# Nanobody variants against a Eubacteriales HTH domain-containing protein

An asparagine near the end of the target's first helix marks the middle of this site, among neighbouring loops and the end of another helix. The target is an HTH domain-containing protein from Eubacteriales, possibly one domain of it, and the binder is a nanobody (VHH).

Target sequence: MEIFTSALYNALGVGHKNAQTRRELCKRLGCSDRMLRKGIEILRLDYAILSRDDGKGYYLPETTDAGRADAKRWSKRQDRRVQAIRAAQAGALKFATGWKEPKGIYGQISMFRDGGQRDGEGTEGKRKARRA

Starting nanobody: EVQLVESGGGLVQPGGSLTLSCAASGSISSFNIVAWYRQAPGKKRELVAGIKSGGGTDYMDSVKGRFTISRDNAKNSVYLQMNSLRAEDTAVYYCAAFKFRDGSGLPAYVYWGQGTLVTVSS

This is the structural model for those sequences.
């Protein structure tokens, strides 16, 4: 793997304009897509390897203020993805703790069987989920 | 422009040995990595062994202890010593050379040889 990651690092272009797709890199390096993705993963532990927003490939940032700005923008995009993933977990995490899901939050609602292990939801006052 | 020419392929029995050679038209010290790949019929090309300009080597797991990559800068060549050959080693073997990245920002150029056939059969 060390030889492959060295070849991969040297095959990457510098700057946004010199980005290469996974397909192009696989052809250049004579490797599978799985191997390429593994190589990128390993290299990213120690090196900045950026990707274009349009999905058109990987590149190394320039060693300039512009390159540092690119790396910062790329990192902020990853932060947003991480936050979105964490936000998407919320319902499953609540369900795992026994939190009772709200009834009828959309117009076409079948009667749900209320199996609540919590206070009498839907008969009195507000449910805690609805107060959130 | 660099050309890579592989040689040394042939027919060998299981347990036998072969030495593959990769001769370069340009200096091999100008390359970051020289590597041997192989492609068996109906399979994807795979990296077998590689050697860095500084001498470090690496191997795919299935060939460790059986194959040895080496280089001779004076002869401008890289070798693959293949011992204890098995039927699954049957493939076309390719030499590839990866240039050092230069200051242009362009991806480093990769050169491929034409291949040499190795057949391991009873």
């Amino acid at each position: 793997m060390e030889i492959f990651t060295s070849a991969l690092y040297n095959a990457l272009g510098v700057g946004h304009k010199n980005a290469q797709t996974r397909r192009e890199l696989c052809k250049r390096l004579g490797c599978s897509d799985r191997m390429l993705r593994k190589g990128i993963e390993i290299l990213r532990l120690d090196y900045a390897i950026l990707s274009r927003d349009d999905g058109k490939g990987y590149y190394l940032p320039e060693t300039t203020d512009a390159g540092r700005a690119d790396a910062k923008r790329w990192s902020k995009r990853q932060d947003r993805r991480v936050q979105a993933i964490r936000a998407a977990q919320a319902g499953a995490l609540k369900f795992a703790t026994g939190w009772k899901e709200p009834k009828g939050i959309y117009g076409q609602i079948s009667m749900f069987r209320d199996g609540g292990q919590r206070d009498g939801e839907g008969t009195e006052g507000k449910r805690k989920a609805r107060r959130a | 422009e660099v050309q890579l020419v592989e040689s040394g392929g042939g027919l060998v029995q299981p347990g036998g040995s072969l030495t593959l050679s990769c001769a370069a038209s340009g200096s091999i010290s100008s390359f970051n990595i020289v590597a041997w790949y192989r492609q068996a019929p109906g399979k994807k090309r795979e990296l077998v062994a590689g050697i860095k300009s500084g001498g470090g080597t690496d191997y795919m797991d299935s060939v460790k202890g059986r194959f040895t990559i080496s280089r001779d800068n004076a002869k401008n060549s890289v070798y693959l010593q293949m011992n204890s050959l098995r039927a699954e080693d049957t493939a076309v073997y390719y030499c590839a050379a990866f240039k050092f990245r230069d200051g242009s920002g362009l991806p480093a150029y990769v050169y491929w040889g034409q291949g040499t056939l190795v057949t391991v059969s009873s």

All structures and outcomes are computed rather than measured, with each replacement judged from a predicted interface. Numbering is sequential along each chain, not by an antibody scheme. Residues belong to the nanobody unless marked as the target's, and the parent sequence is the best design so far.

## Variant 1

The replacement is arginine 101 to serine, in CDR3. Arg101 hydrogen-bonds to the backbone of target Tyr9 and rests against target Asn10. The variant ranks lower than the parent sequence and is dropped. No reliable binding mode emerges, perhaps because serine is too short to reach that backbone.

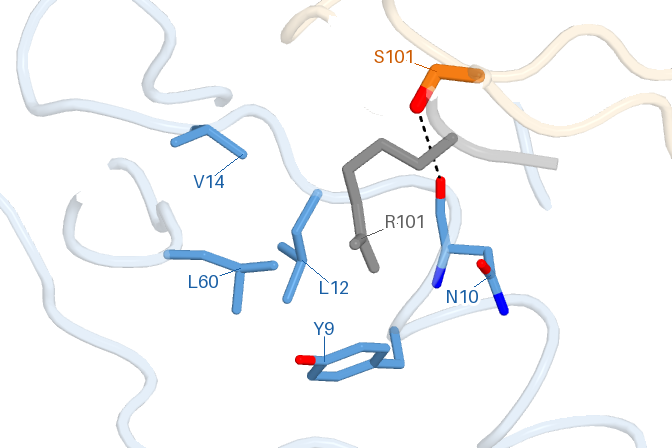
Arginine 101 to serine near target Tyr9, Asn10 and Leu12, with the old side chain gray, the new one orange and target residues blue. Only one of the repeated predictions is pictured each time, with dashes for its possible hydrogen bonds; the text follows the consensus of the predictions, so the two can differ.

## Variant 2

Arginine 101 to asparagine alters the same contacts with target Tyr9 and Asn10. This is predicted to weaken binding, so Arg101 stays. The nanobody's placement is again uncertain. Asparagine can donate hydrogen bonds, which suggests that polarity is insufficient without arginine's reach or charge.

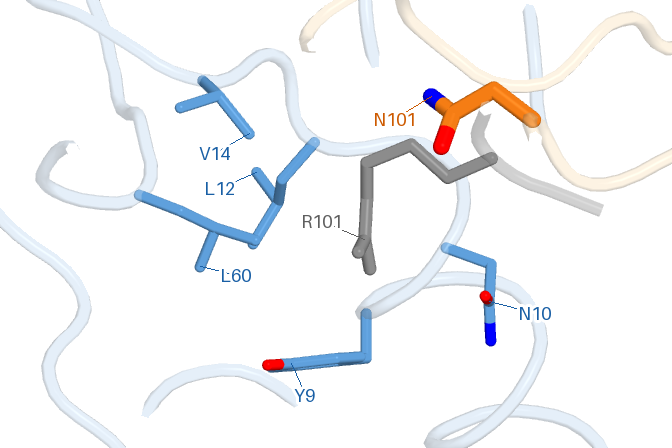
Arginine 101 to asparagine, with target Tyr9, Asn10 and Leu12.

## Variant 3

Two CDR3 replacements come together: phenylalanine 100 to asparagine and valine 110 to tyrosine. Phe100 grazes target Asn10, and Val110 lies against target Arg28. Predicted binding is essentially unchanged, and neither is kept. Asn100 contacts and hydrogen-bonds to target Asn10, while Tyr110 stays against target Arg28. The Arg101 backbone also gains a bond to target Asn10, but Phe98 leaves target Leu29, so gains and losses may cancel.

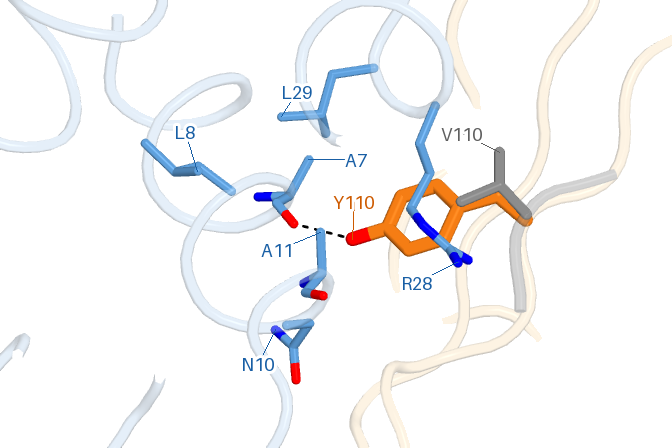
Valine 110 to tyrosine, with target Asn10, Arg28 and Leu29.

## Variant 4

This variant combines glycine 56 to serine in CDR2 with phenylalanine 98 to glycine in CDR3. Gly56 skims target Ile3, while Phe98 sits against target Ala7 and Leu29. The result is a poorer predicted binder and is discarded. Its complex cannot be modelled reliably. Losing the ring's hydrophobic contact is a plausible cause, though the two effects are not separated.

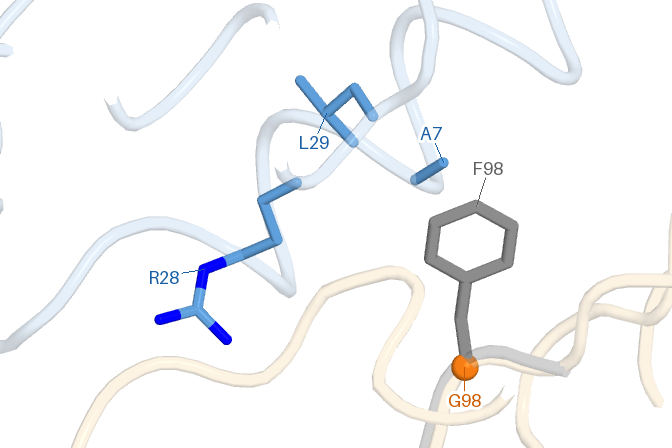
Phenylalanine 98 to glycine, overlaid on the parent's pose, with target Ala7, Arg28 and Leu29.

## Variant 5

Glycine 50 to leucine adds a side chain where CDR2 only brushes target Ile3. It is expected to reduce affinity, and the parent sequence stands. There is no dependable pose to inspect, but leucine may be too bulky for this space.

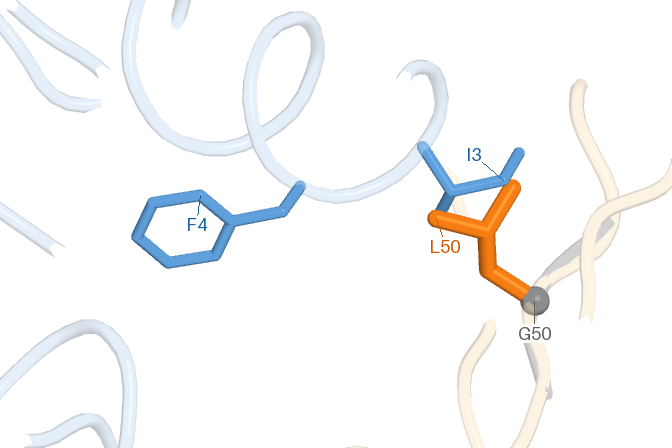
Glycine 50 to leucine, overlaid on the parent's pose, with target Ile3 and Phe4.

## Variant 6

In CDR3, leucine 106 to asparagine changes a residue in slight contact with target Gly13 and Asn18. The variant ranks lower and is set aside. Its binding geometry is unresolved, and the faint original contacts do not explain the loss.

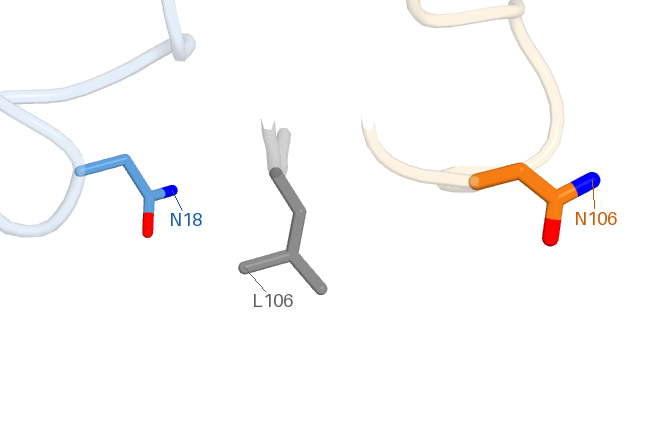
Leucine 106 to asparagine, overlaid on the parent's pose, with target Asn18.

## Variant 7

Aspartate 58 to glutamate lengthens a CDR2 side chain that hydrogen-bonds to the backbone of target Met1 and Glu2 and touches target Ile3. The replacement is predicted to strengthen binding and enters the parent sequence. Glu58 lies against target Met1, Glu2 and Ile3 and bonds to the backbone of each, while the Arg101 backbone gains a bond to target Asn10. The extra methylene probably brings the carboxylate closer to the free amide groups at the start of the helix, outweighing the nearby like charge of target Glu2.

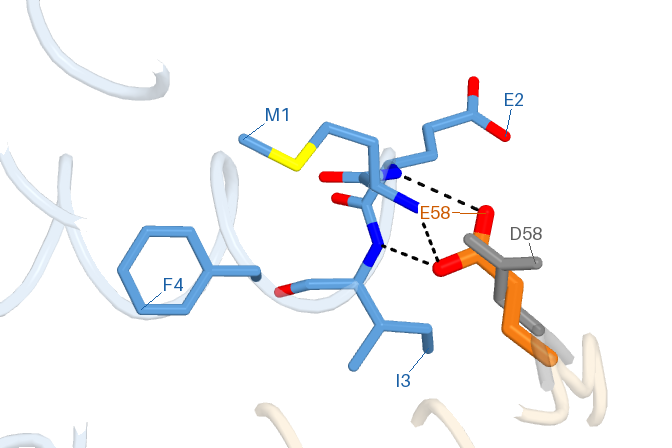
Aspartate 58 to glutamate, with target Met1, Glu2, Ile3 and Phe4.

## Variant 8

Serine 104 to glycine accompanies alanine 108 to leucine, both in CDR3. Ser104 has no persistent target contact. Ala108 touches target Asn10, and its backbone bonds to that residue's backbone and to target Arg28. Together they are expected to reduce affinity, and neither is retained. Gly104 still makes no lasting contact. Leu108 meets target Ala11 and keeps the bond to target Arg28 but loses target Asn10, and Arg101 loses its bonds to target Tyr9 and Asn10. Leu106 and Pro107 gain contacts with target Gln20 and Leu12, respectively, suggesting that the loop shifts at the expense of its hydrogen bonds.

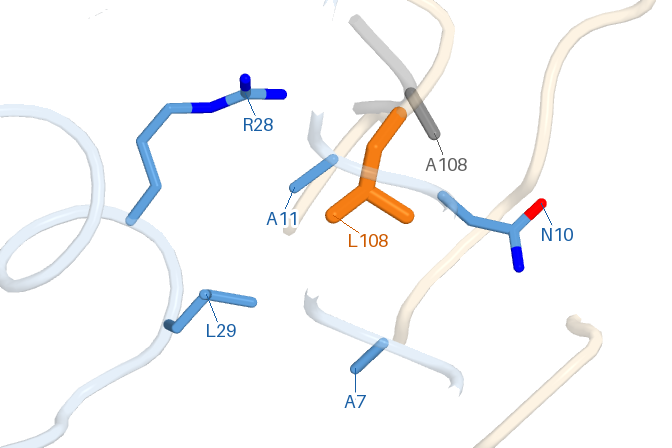
Alanine 108 to leucine, with target Asn10, Ala11 and Arg28.

## Variant 9

Threonine 57 to alanine changes a CDR2 residue with no consistent target contact. This is a much poorer predicted binder, so Thr57 remains. The complex is uncertain, and direct contacts offer no explanation. Threonine may support the strand that positions Glu58.

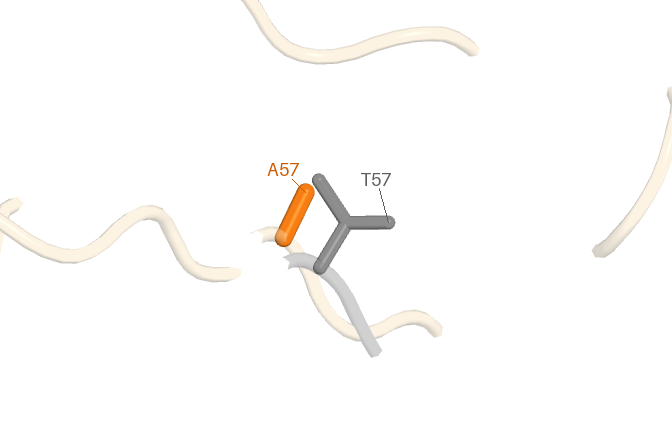
Threonine 57 to alanine, with no target residue near enough to draw.

## Variant 10

The replacement is glycine 105 to phenylalanine, in CDR3. The Gly105 backbone hydrogen-bonds to the backbone of target Val14 and to target Asn18. The variant ranks far lower and is dropped. No trustworthy pose results. Such a close approach probably depends on glycine's small size or its unusual backbone angles.

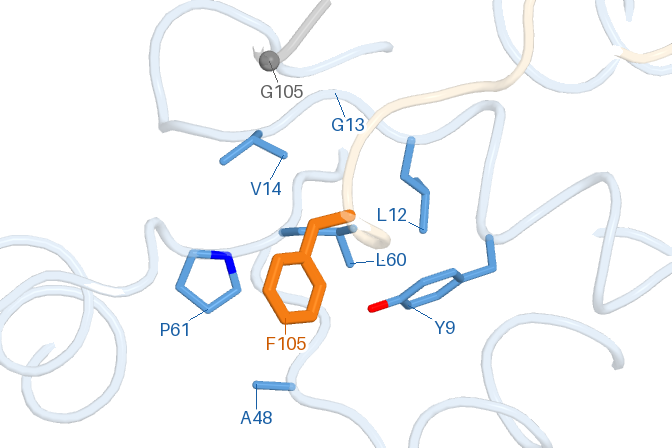
Glycine 105 to phenylalanine, overlaid on the parent's pose, with target Leu12, Gly13 and Val14.

## Variant 11

Tyrosine 109 to proline alters a CDR3 residue that only grazes target Arg28. It is expected to enhance affinity and is carried forward. Pro109 touches target Arg28 just as lightly, so contacts do not account for the gain. Proline may stiffen the loop between Ala108 and Val110 in a suitable shape.

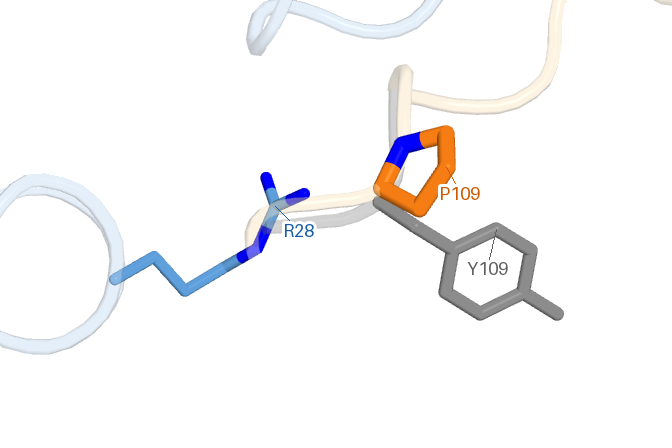
Tyrosine 109 to proline, with target Arg28.

## Variant 12

Lysine 52 to phenylalanine in CDR2 is paired with phenylalanine 100 to methionine in CDR3. Lys52 forms a salt bridge with target Glu2 and contacts target Ile3, while Phe100 now rests on target Asn10. The variant is a better predicted binder and becomes the parent sequence. Phe52 covers target Glu2, Ile3 and Ser6, and Met100 stays on target Asn10. The salt bridge disappears, as does a bond from framework Tyr37 to the backbone of target Leu29. Broader packing along the helix may compensate, but neither replacement can be credited alone.

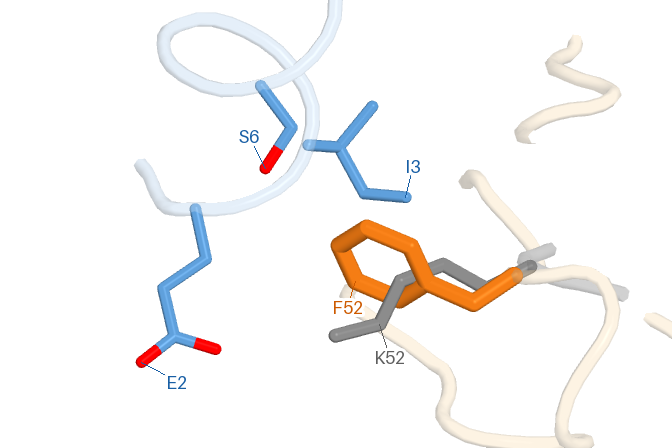
Lysine 52 to phenylalanine, with target Glu2, Ile3 and Ser6.

## Variant 13

The replacement is arginine 101 to leucine. Arg101 now lies against target Tyr9 and Asn10, bonds to the backbone of target Tyr9 and Leu12, and bonds through its own backbone to target Asn10. Binding is predicted to weaken, so the parent sequence is unchanged. Leu101 keeps the packing but none of those bonds. Met100 loses target Asn10, although Tyr37 regains its bond to target Leu29. As with serine and asparagine, the likely deficit is arginine's long reach to backbone carbonyls.

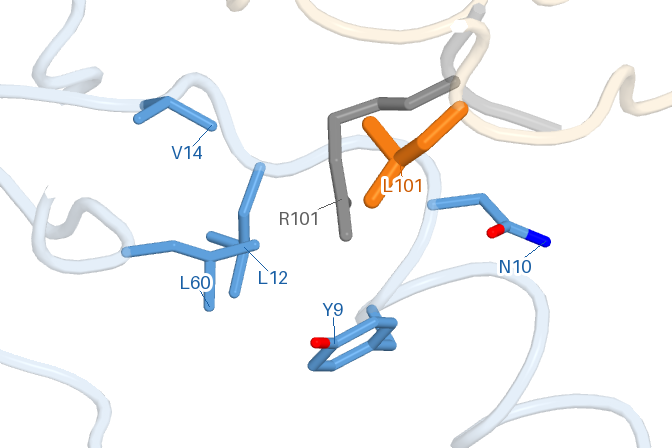
Arginine 101 to leucine, with target Tyr9, Asn10 and Leu12.

## Variant 14

Isoleucine 33 to arginine in CDR1 comes with glycine 105 to proline in CDR3. Ile33 nestles against target Ile3, Ser6 and Ala7, and the Gly105 backbone bonds to target Val14 and Asn18. The pair is expected to reduce affinity sharply and is discarded. The binding mode is undetermined, and either replacement could be responsible. Arginine brings charge to a largely nonpolar patch, while proline removes a backbone donor and restricts the turn.

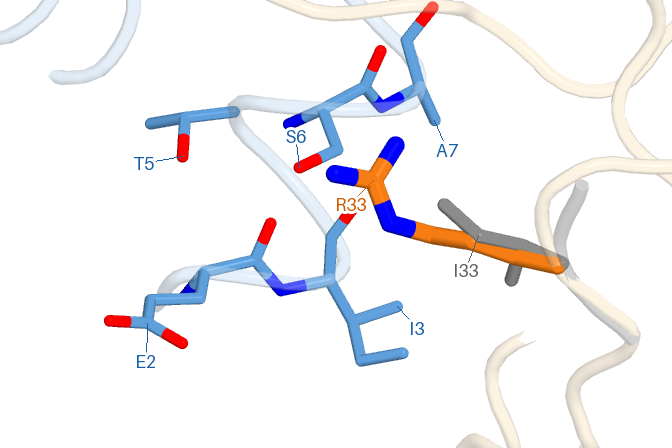
Isoleucine 33 to arginine, overlaid on the parent's pose, with target Ile3, Ser6 and Ala7.

## Variant 15

Isoleucine 51 to asparagine changes a CDR2 residue in marginal contact with target Ile3. The variant ranks about level with the parent sequence and is not adopted. Asn51 makes the same slight contact, suggesting that this side chain contributes little to the interface.

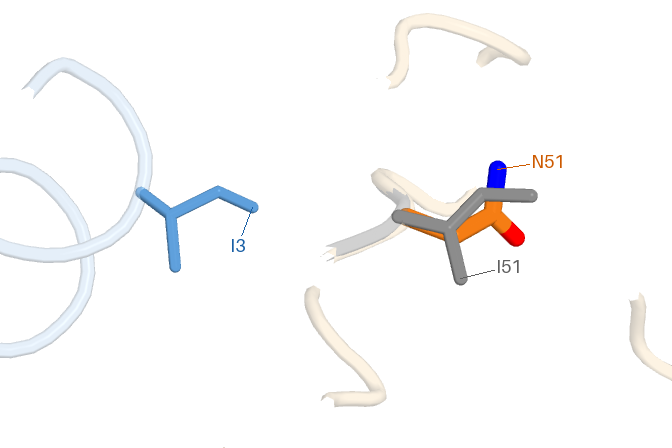
Isoleucine 51 to asparagine, with target Ile3.

## The final design and what the target wants

Variant 12 is the best overall, carrying Phe52, Glu58, Met100 and Pro109. It ranks far higher than the starting nanobody, and its interface is predicted with confidence.

Final sequence: EVQLVESGGGLVQPGGSLTLSCAASGSISSFNIVAWYRQAPGKKRELVAGIFSGGGTEYMDSVKGRFTISRDNAKNSVYLQMNSLRAEDTAVYYCAAFKMRDGSGLPAPVYWGQGTLVTVSS

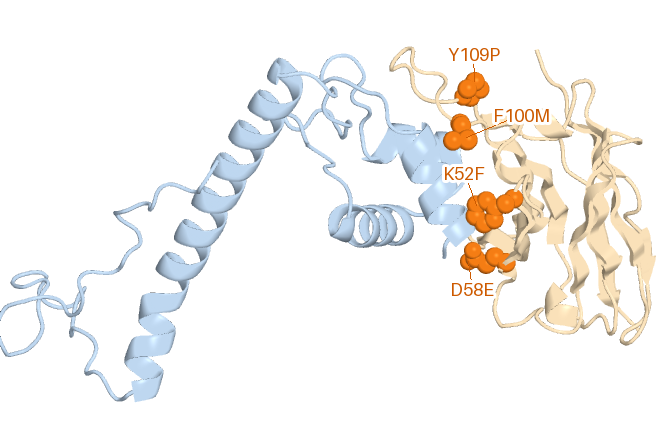
The whole final complex, with the target pale blue, the binder pale orange and side chains that differ from the start as orange spheres.

The predictions favor a binder that hydrogen-bonds to the target's exposed backbone. Long polar side chains suit this task, with glutamate at 58 reaching target Met1 through Ile3 and arginine at 101 reaching target Tyr9 and Leu12. Small residues appear to suit the closest approaches, where Gly105 meets target Val14 and Asn18, and Ala108 meets target Asn10 and Arg28.

Around these bonds, the favored design uses hydrophobic side chains. Ile33, Leu47, Phe52 and Phe98 cover the first helix, with Met100 on target Asn10, although Phe52 and Met100 are supported only as a pair. Pro107 rests on target Gly13 and Gln20, and Val110 and Trp112 cover target Arg28 through Gly30. The predictions also prefer Thr57, Leu106 and Pro109, despite little direct contact.

They disfavor shorter side chains at 101, bulk at 50 or 105, alanine at 57 and asparagine at 106. Arginine at 33, glycine at 98 or 104, proline at 105 and leucine at 108 also warrant caution, though each appears only in a paired replacement.